Target, an exoribonuclease phosphorolytic domain-containing protein from Hyalella azteca (possibly a single domain of it): MEEGNTSVVASVTGPTSGRVSARHHNKCNLEVQFCPCNGQPTIEERDVECIIGECIEEILASHLHPRATILLNIQELQSEHEHQLLTASLNGAVMALMDAGVQMQGLLAAVTCCYTHAGVVIVEPTALELQESKSSLVFVLESDTANVVACYQQGRLSVAEYTAVLNRAIEAAKEVFQFYRSEMLKRYSSHGCIDGQNEADYDYDPL

Starting antibody Fv, heavy and light chains: VH: QVQLQQPGAELVKPGASVKLSCKASGYTDTRLIIHWVKQRPGHGLEWIGEIRFRFGTTNYNEKIQKKATLTADKSSSTAFMQLSSLTSEDSAVYYCARSENYGPLDVWGAGTTVTVSS VL: DILLTQSPAILSVSPGERVSFSCRASQSIGRDLHWYQQRTNGSPRLLIKYSKFLVSGIPSRFSGSGSGTDFTLSINSVESEDIANYYCQQNLGGRKTFGSGTKLEIK

The two are predicted to dock like this:
């Protein structure tokens, strides 16, 4: 998963490659490991692990995977900004969970935004734009309702400014969810044709 | 410094298809979004759709009949629009334009004039 | 969708006069409104971004103002090279919307 010049690889390890069923209603155990590209993890990298774990637990259908352990590994390949890293890591994690067939109650999309000193909202800013911004934000949005599951903000914004950034983030998240649907349609082409009719306009695999 | 290169003209027969290109020079950012805009003689600007190079995702103007299919080649920074089942109503200038993110259309191609005639 | 209504459709002025172009959005778009100039037989070019920020290379006689729903492009002393169509544009609603345009004529 890439965000500007920030890229990660996410993988899921479970007790099986597919769904695990059990007779007892126990909660699934989610473990998140974040592996930095250079040297030892910092405090900020541990925050990435915690943030991703908390967000994923909101959408994980853990009652359908009782007594199972899901290990989510995120390997940093390169990073220019912590908010880009968080966004790439979360979106990569969601894609890895979908690819592994882990059942979820919904999907999440993370979007990095910033608000400039000139009053401009930038979606998917560069690291320089983030460094020069009045405030930088990562929104974690839910697929069904566009509800904000989490927001990680540096800097201060008024309510009106925050709302302007959020509205842009909601629109950007729709593209991430379109991408997820396109990937799922390709994976389950014989079974995903119904949902694909509304998204026939974007052909992920025109090659 | 960034430029968008489009072919100048295309003459096509009714019912045929045409594939228009838009090459972005000097740009490698995955944030590249190429928009396509139609302008019939004597008319205003009509947004057709966009393609975001990051995911290859497309977004089309849902208020008009879809005749366009947008694709992109990241390695060459080139966007394509294929127009199908052409009629005389599709005779127009087709511009490509660039944005980064959801910013303005800050770079425009010279446009490709498509003429549909028998 | 967010509709942009431009008025008037045609402005006729004498050289050196000040002229203003109006663009009204159907709902608040903050300052996410951009202005383009298109001369006869030319491509559109960006004049003003985010309501008021003049693009590099555009003459200082151009200015923009407004936020929310009401936006104005102004030329403080019209020159003959300013004969063109002027369009406003927004993309806050996930789809680019252009106004219908205002043609500037010189008497």
């Amino acid at each position: 998963m890439e965000e500007g010049n920030t890229s990660v690889v996410a993988s899921v390890t479970g007790p099986t490659s597919g769904r695990v069923s059990a007779r007892h209603h126990n909660k699934c155990n989610l473990e998140v490991q974040f592996c930095p590209c250079n040297g030892q993890p910092t405090i900020e990298e541990r925050d990435v692990e915690c943030i991703i774990g908390e967000c994923i637990e909101e959408i994980l259908a853990s009652h359908l995977h009782p007594r199972a352990t899901i290990l989510l590994n995120i390997q940093e390949l390169q990073s220019e900004h912590e908010h880009q890293l968080l966004t790439a890591s979360l979106n990569g994690a969601v894609m890895a969970l979908m690819d592994a067939g882990v059942q979820m109650q919904g999907l999440l999309a993370a979007v990095t935004c910033c608000y400039t000193h000139a009053g401009v909202v930038i979606v998917e800013p560069t690291a320089l734009e983030l460094q020069e911004s009045k405030s930088s934000l990562v929104f974690v949005l839910e697929s069904d309702t566009a509800n904000v599951v989490a927001c990680y903000q540096q800097g201060r914004l008024s309510v009106a400014e925050y709302t302007a950034v959020l509205n842009r983030a909601i629109e950007a998240a729709k593209e991430v969810f379109q991408f997820y649907r396109s990937e799922m349609l390709k994976r389950y082409s014989s079974h995903g044709c119904i949902d694909g009719q509304n998204e026939a306009d974007y052909d992920y695999d025109p090659l | 410094q960034v430029q968008l290169q489009q072919p100048g003209a295309e003459l096509v027969k009714p019912g045929a298809s045409v594939k228009l290109s838009c090459k972005a020079s000097g740009y490698t950012d995955t944030r590249l979004i190429i928009h396509w805009v139609k302008q019939r003689p004597g008319h205003g600007l009509e947004w057709i759709g966009e393609i975001r190079f990051r995911f290859g995702t497309t977004n089309y103007n849902e208020k008009i009949q879809k005749k366009a299919t947008l694709t992109a080649d990241k390695s060459s920074s080139t966007a394509f629009m294929q127009l199908s089942s052409l009629t005389s109503e599709d005779s127009a200038v087709y511009y490509c334009a660039r944005s980064e993110n959801y910013g303005p259309l800050d770079v425009w191609g010279a446009g490709t004039t498509v003429t549909v005639s028998s | 969708d967010i509709l942009l209504t431009q008025s008037p459709a045609i402005l006729s002025v004498s050289p050196g006069e000040r002229v203003s172009f109006s663009c009204r959005a159907s709902q608040s778009i903050g300052r996410d409104l951009h202005w383009y100039q298109q001369r006869t037989n030319g491509s559109p070019r960006l004049l003003i971004k985010y309501s008021k920020f003049l693009v590099s290379g555009i003459p200082s006689r151009f200015s923009g103002s407004g936020s929310g729903t009401d936006f104005t492009l102004s030329i403080n002393s019209v020159e003959s090279e300013d004969i063109a169509n002027y369009y406003c544009q927004q993309n806050l609603g996930g789809r680019k919307t252009f106004g219908s345009g205002t043609k500037l004529e010189i008497k």

The site comprised a helical stretch of the target from Ala160 to Phe179 and a neighboring strand-and-loop segment from Tyr115 to Glu124. It mixed small hydrophobic side chains with several glutamates and the basic Arg168 and Lys174. Every structure and every binding outcome described here was computed, not measured. Numbering is sequential along each chain, and the parent means the best design up to that point.

Heavy-chain Phe55 to Tyr, together with light-chain Lys96 to Tyr, was predicted to be harmless but no real gain, so the parent stayed. In CDR-H2, Phe55 had rested against the target's Met1, Val176 and Phe179. The tyrosine kept Phe179 and exchanged the others for Glu175, which also accepted a hydrogen bond from heavy-chain Thr57. Neither residue at light-chain 96 held a steady contact.

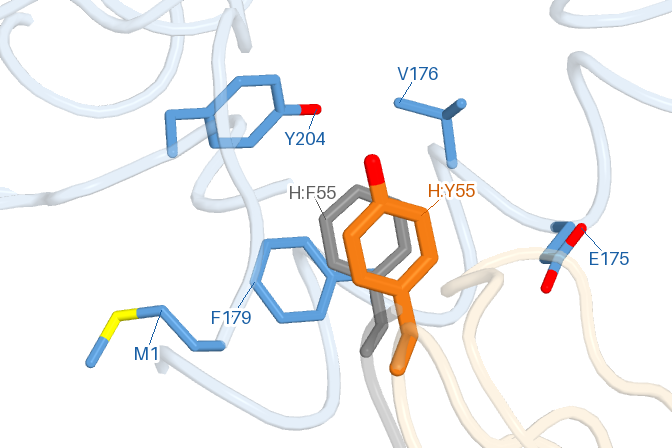
Heavy-chain Phe55 to Tyr near the target's Met1, Glu175, Val176 and Phe179, with the old side chain gray, the new one orange and target residues blue, as in all close-ups. Only one of the repeated predictions is pictured each time, with dashes for its possible hydrogen bonds; some don't hold up in repeat predictions, and the text doesn't count them.

Heavy-chain Thr57 to Val with light-chain Gly30 to Val was computed to be favorable, and this mutant became the parent. Thr57 had touched the target's Phe179, whereas the valine lay against Lys174, Glu175 and Gln178. Light-chain Val30 reached the target's Ala160 and Glu161, where glycine had made no lasting contact. The pose shifted, bringing CDR-L3 to the target's Ala164 and Glu171 while the heavy chain gave up polar links to Glu175 and Glu3. Nonpolar packing at both ends of the helical stretch may explain the gain, though neither valine was tested alone.

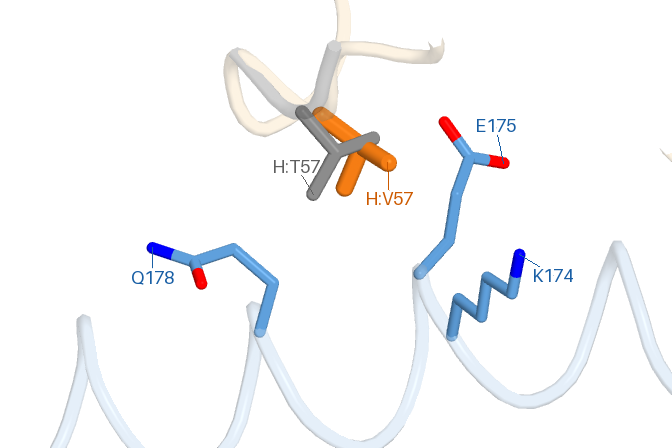
Heavy-chain Thr57 to Val beside the target's Lys174, Glu175 and Gln178, with the old binder laid onto the new pose.

Light-chain Asp32 to Gln was predicted to be helpful and was carried forward. The aspartate in CDR-L1 had formed a salt bridge with the target's Arg168. Glutamine hydrogen-bonded to that arginine and also to the backbone of Gly119. The longer, neutral amide apparently tied the two parts of the site together, which was worth more than the charge pair.

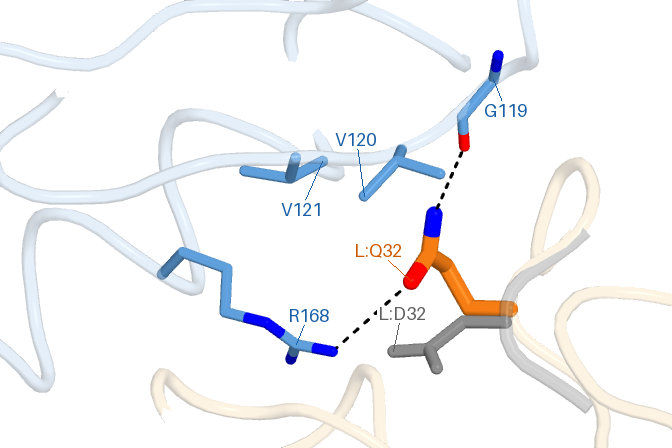
Light-chain Asp32 to Gln with the target's Gly119, Val120, Val121 and Arg168.

For light-chain Val30 to Tyr, the prediction was strongly harmful, and the parent was kept. Valine had fitted against the target's Ala160 and Glu161, but the mutant could not be placed with confidence, so there were no new contacts to interpret. The ring may simply have been too large for this spot.

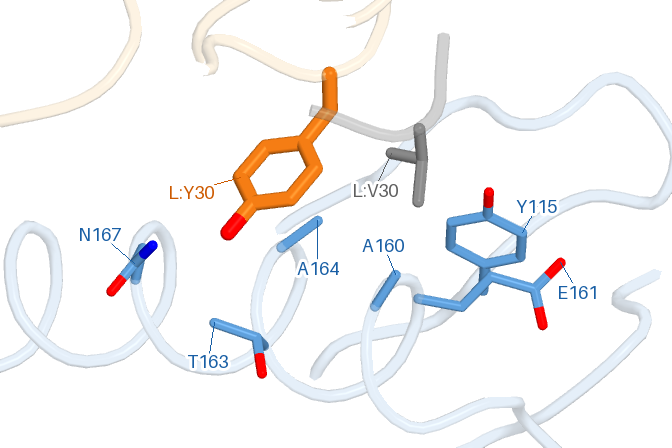
Light-chain Val30 to Tyr near the target's Tyr115, Ala160, Glu161 and Ala164.

Heavy-chain Arg31 to Tyr was computed to be neutral and was not adopted. In this parent, the CDR-H1 arginine packed against the target's Glu3 and formed a salt bridge with it, while tyrosine found no stable partner. That bridge seemed dispensable, although a new hydrogen bond from heavy-chain Asn59 to the target's Lys174 may have offset its loss.

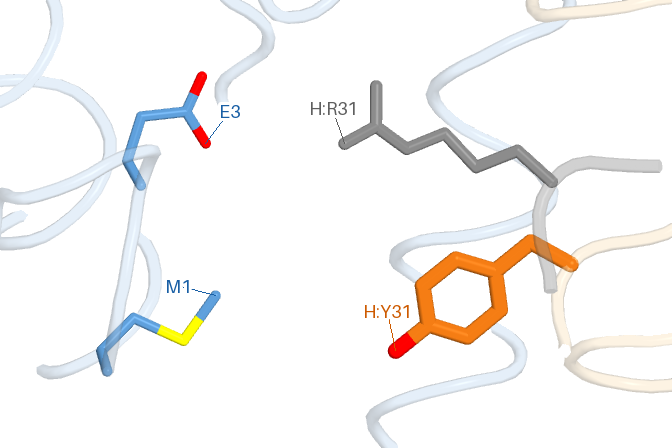
Heavy-chain Arg31 to Tyr with the target's Met1 and Glu3.

Combining heavy-chain Thr30 to Asp with heavy-chain Tyr102 to Ser was computed to be unfavorable, leaving the parent in place. Thr30 had only grazed the target's Met1, and aspartate made no steady contact. Tyr102, in CDR-H3, had nestled among the target's Val123, Arg168, Glu171 and Ala172, and serine retained just the backbone hydrogen bond to Arg168. A salt bridge from light-chain Lys96 to the target's Glu171 also disappeared. Losing the central ring was the likelier cause, but the pair did not isolate it.

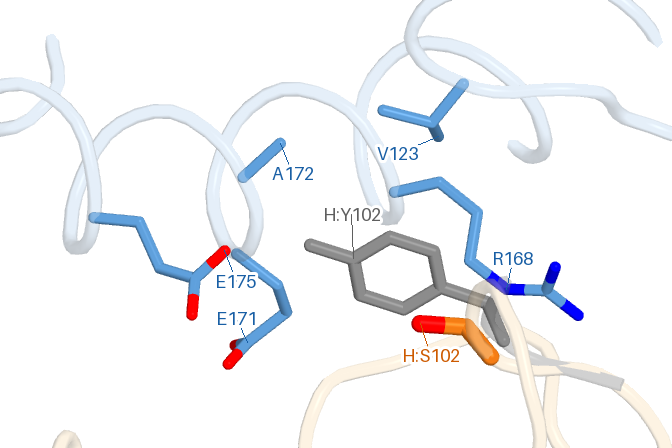
Heavy-chain Tyr102 to Ser among the target's Val123, Arg168, Glu171 and Ala172.

Light-chain Leu92 to Phe and Lys96 to Tyr were together predicted to be helpful, giving a new parent. Leucine had contacted the target's Ala164. Phenylalanine covered both Thr163 and Ala164, and its backbone hydrogen-bonded to Asn167. Tyr96 gave up the lysine's salt bridge to the target's Glu171, but heavy-chain Arg52 now engaged that glutamate, and heavy-chain Arg31 paired with the target's Glu124. A flat ring suits a helix face of small side chains, though either mutation could have contributed.

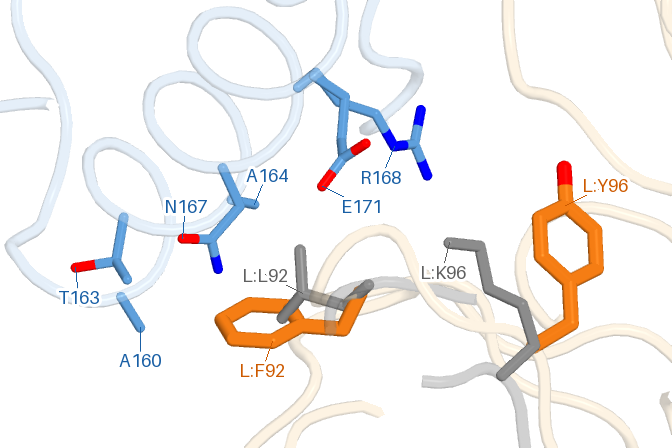
Light-chain Leu92 to Phe and Lys96 to Tyr with the target's Thr163, Ala164, Asn167 and Glu171.

Light-chain Lys52 to Asn, in CDR-L2, was predicted to be harmless, with no benefit, and the parent was unchanged. Neither side chain engaged the target steadily.

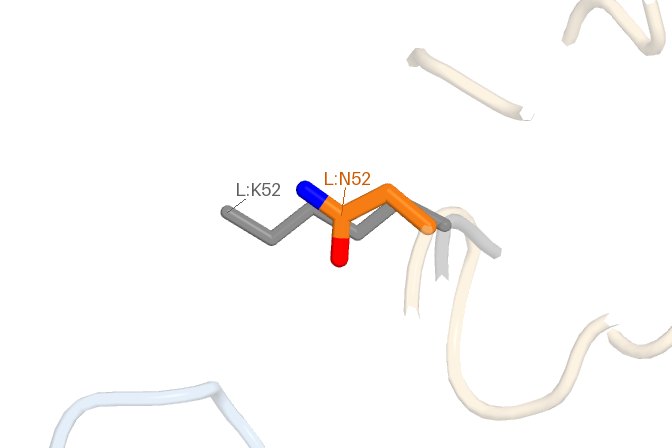
Light-chain Lys52 to Asn, with no target residue close enough to be drawn.

The mutant carrying heavy-chain Asn101 to Asp and light-chain Phe92 to Tyr was computed to be unfavorable and was set aside. Asn101 had packed against the target's Ile122 and Val123 and hydrogen-bonded to the Val123 backbone. Aspartate lost these contacts, making only a backbone hydrogen bond to Arg168, and light-chain Asn91 lost a bond to that arginine. Tyr92 preserved the phenylalanine's contacts and added a hydrogen bond to the target's Ala160 backbone. Suspicion therefore fell on the aspartate, which cannot donate a hydrogen bond as an amide does.

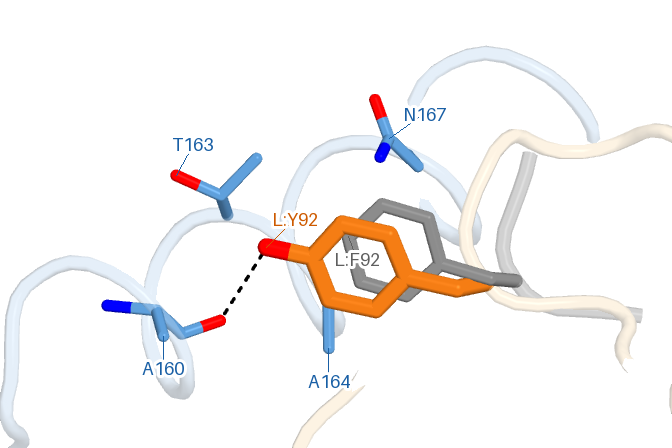
Light-chain Phe92 to Tyr with the target's Ala160, Thr163, Ala164 and Asn167.

Heavy-chain Tyr102 to Arg plus light-chain Arg31 to Lys was predicted to be harmful, so neither was kept. Arg102 lay against the target's Arg168 and Glu171 instead of Val123 and Ala172, and heavy-chain Arg52 lost its hold on Glu171. Lys31 merely brushed the target's Ala118, whose backbone the arginine had hydrogen-bonded. As with serine, removing the ring at 102 accompanied a poorer result, again with a second mutation present.

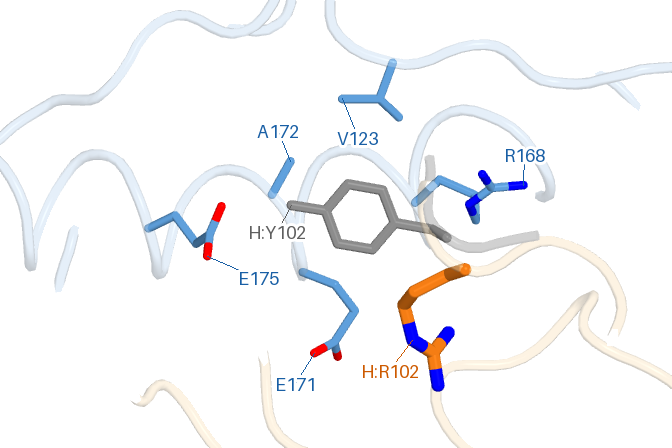
Heavy-chain Tyr102 to Arg among the target's Val123, Arg168, Glu171 and Ala172.

On its own, light-chain Gly94 to Gln was computed to be favorable, and the mutant took over as parent. Glycine had scarcely reached the target's Glu171, whereas glutamine packed along Asn167 and Glu171, plausibly filling a gap on this polar surface. Heavy-chain Arg54 gained a salt bridge to the target's Glu175. The target's Arg168 lost hydrogen bonds from light-chain Gln32 and Asn91 but gained one with the backbone of light-chain Gly93.

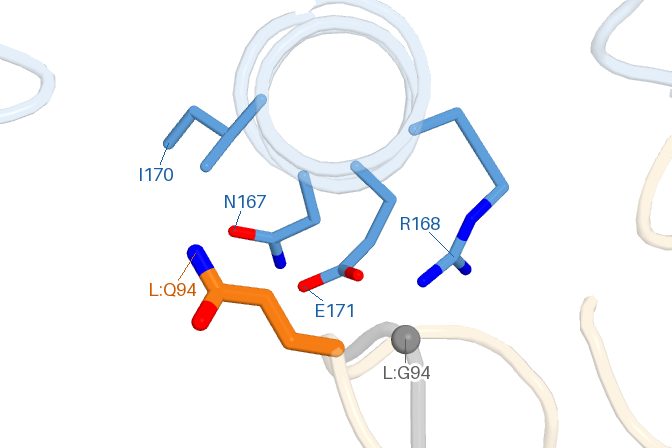
Light-chain Gly94 to Gln with the target's Asn167, Arg168, Ile170 and Glu171.

Light-chain Asn91 to Trp was predicted to be harmful and was dropped. The backbone hydrogen bond to the target's Arg168 survived, but the indole added no packing. Light-chain Gln94 slipped off the target's Asn167, and heavy-chain Arg54 lost the target's Glu175, suggesting that the bulk disturbed the wider fit.

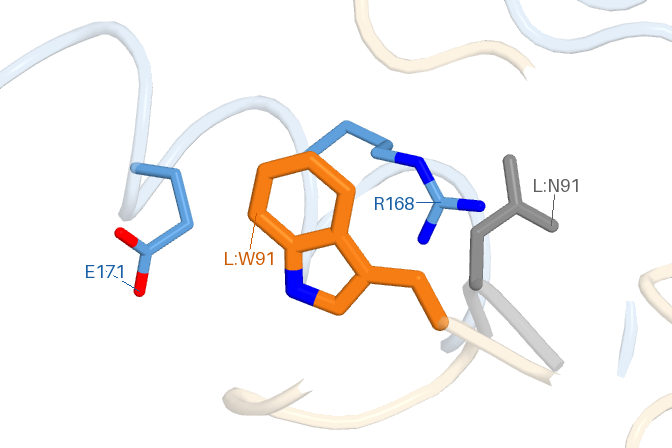
Light-chain Asn91 to Trp beside the target's Arg168 and Glu171.

Pairing light-chain Tyr50 to Lys with light-chain Gly93 to Asn was computed to be highly unfavorable, and the parent stood. Tyr50 had leaned on the target's Val120, and the Gly93 backbone had bonded to Arg168. No reliable binding arrangement emerged for the mutant, so lost aromatic packing could not be distinguished from crowding in CDR-L3.

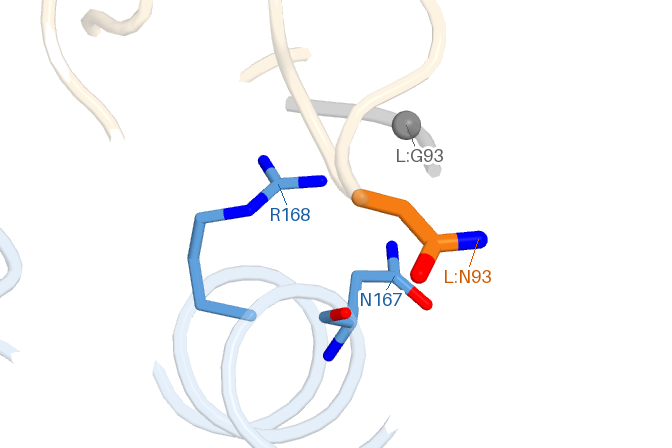
Light-chain Gly93 to Asn near the target's Asn167 and Arg168, with the mutant laid onto the parent's pose.

Light-chain Gln32 to Phe with light-chain Phe92 to Asn was predicted to be severely harmful and was not retained. Phe32 packed against the target's Val121, Ala164 and Arg168 but lost the hydrogen bond to Gly119. Asn92 kept its backbone bond to the target's Asn167 while uncovering Thr163 and Ala164. Light-chain Gly93 and Gln94 lost their links to the target's Arg168 and Asn167, respectively. The new ring apparently could not compensate for these losses.

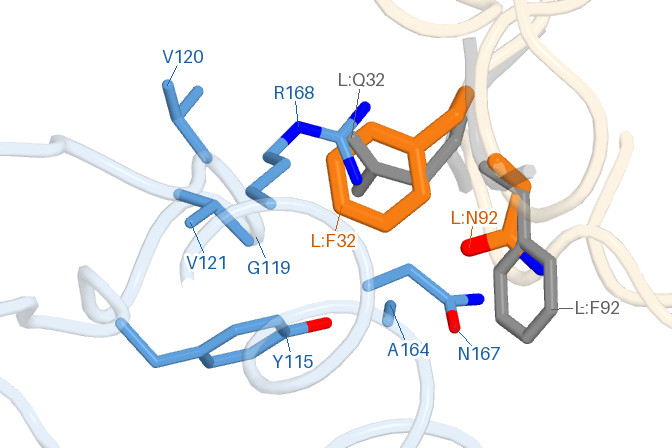
Light-chain Gln32 to Phe and Phe92 to Asn with the target's Gly119, Val121, Ala164, Asn167 and Arg168.

The best design carried heavy-chain Val57 and light-chain Val30, Gln32, Phe92, Gln94 and Tyr96. It was predicted to bind far better than the starting antibody, with a confidently modelled interface.

Its sequence: VH: QVQLQQPGAELVKPGASVKLSCKASGYTDTRLIIHWVKQRPGHGLEWIGEIRFRFGVTNYNEKIQKKATLTADKSSSTAFMQLSSLTSEDSAVYYCARSENYGPLDVWGAGTTVTVSS VL: DILLTQSPAILSVSPGERVSFSCRASQSIVRQLHWYQQRTNGSPRLLIKYSKFLVSGIPSRFSGSGSGTDFTLSINSVESEDIANYYCQQNFGQRYTFGSGTKLEIK

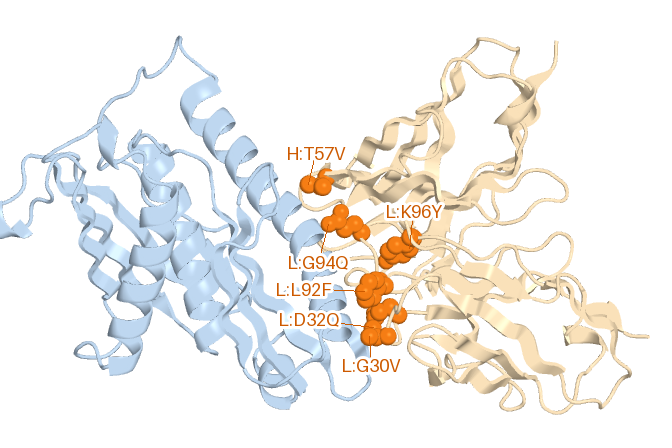
The whole final complex, with the target pale blue, the antibody pale orange and side chains differing from the start as orange spheres.

Overall, the predictions favored close packing along the target's helix: compact valines at light-chain 30 against Ala160 and at heavy-chain 57 near Lys174 to Gln178, and aromatic rings at light-chain 92 over Thr163 and Ala164 and at heavy-chain 102 between Val123 and Ala172. They favored neutral amides at light-chain 32 and heavy-chain 101 for the target's Gly119 and Val123 backbone, and at light-chain 94 along Asn167 and Glu171. Heavy-chain Arg52 and Arg54 met the target's glutamates, while the CDR-L3 backbone held Arg168. The single mutations argued against large rings at light-chain 30 and 91. Less directly, the paired ones argued against a charge at heavy-chain 101, replacing light-chain Gln32 or Gly93, and removing the rings at heavy-chain 102 and light-chain 50 and 92.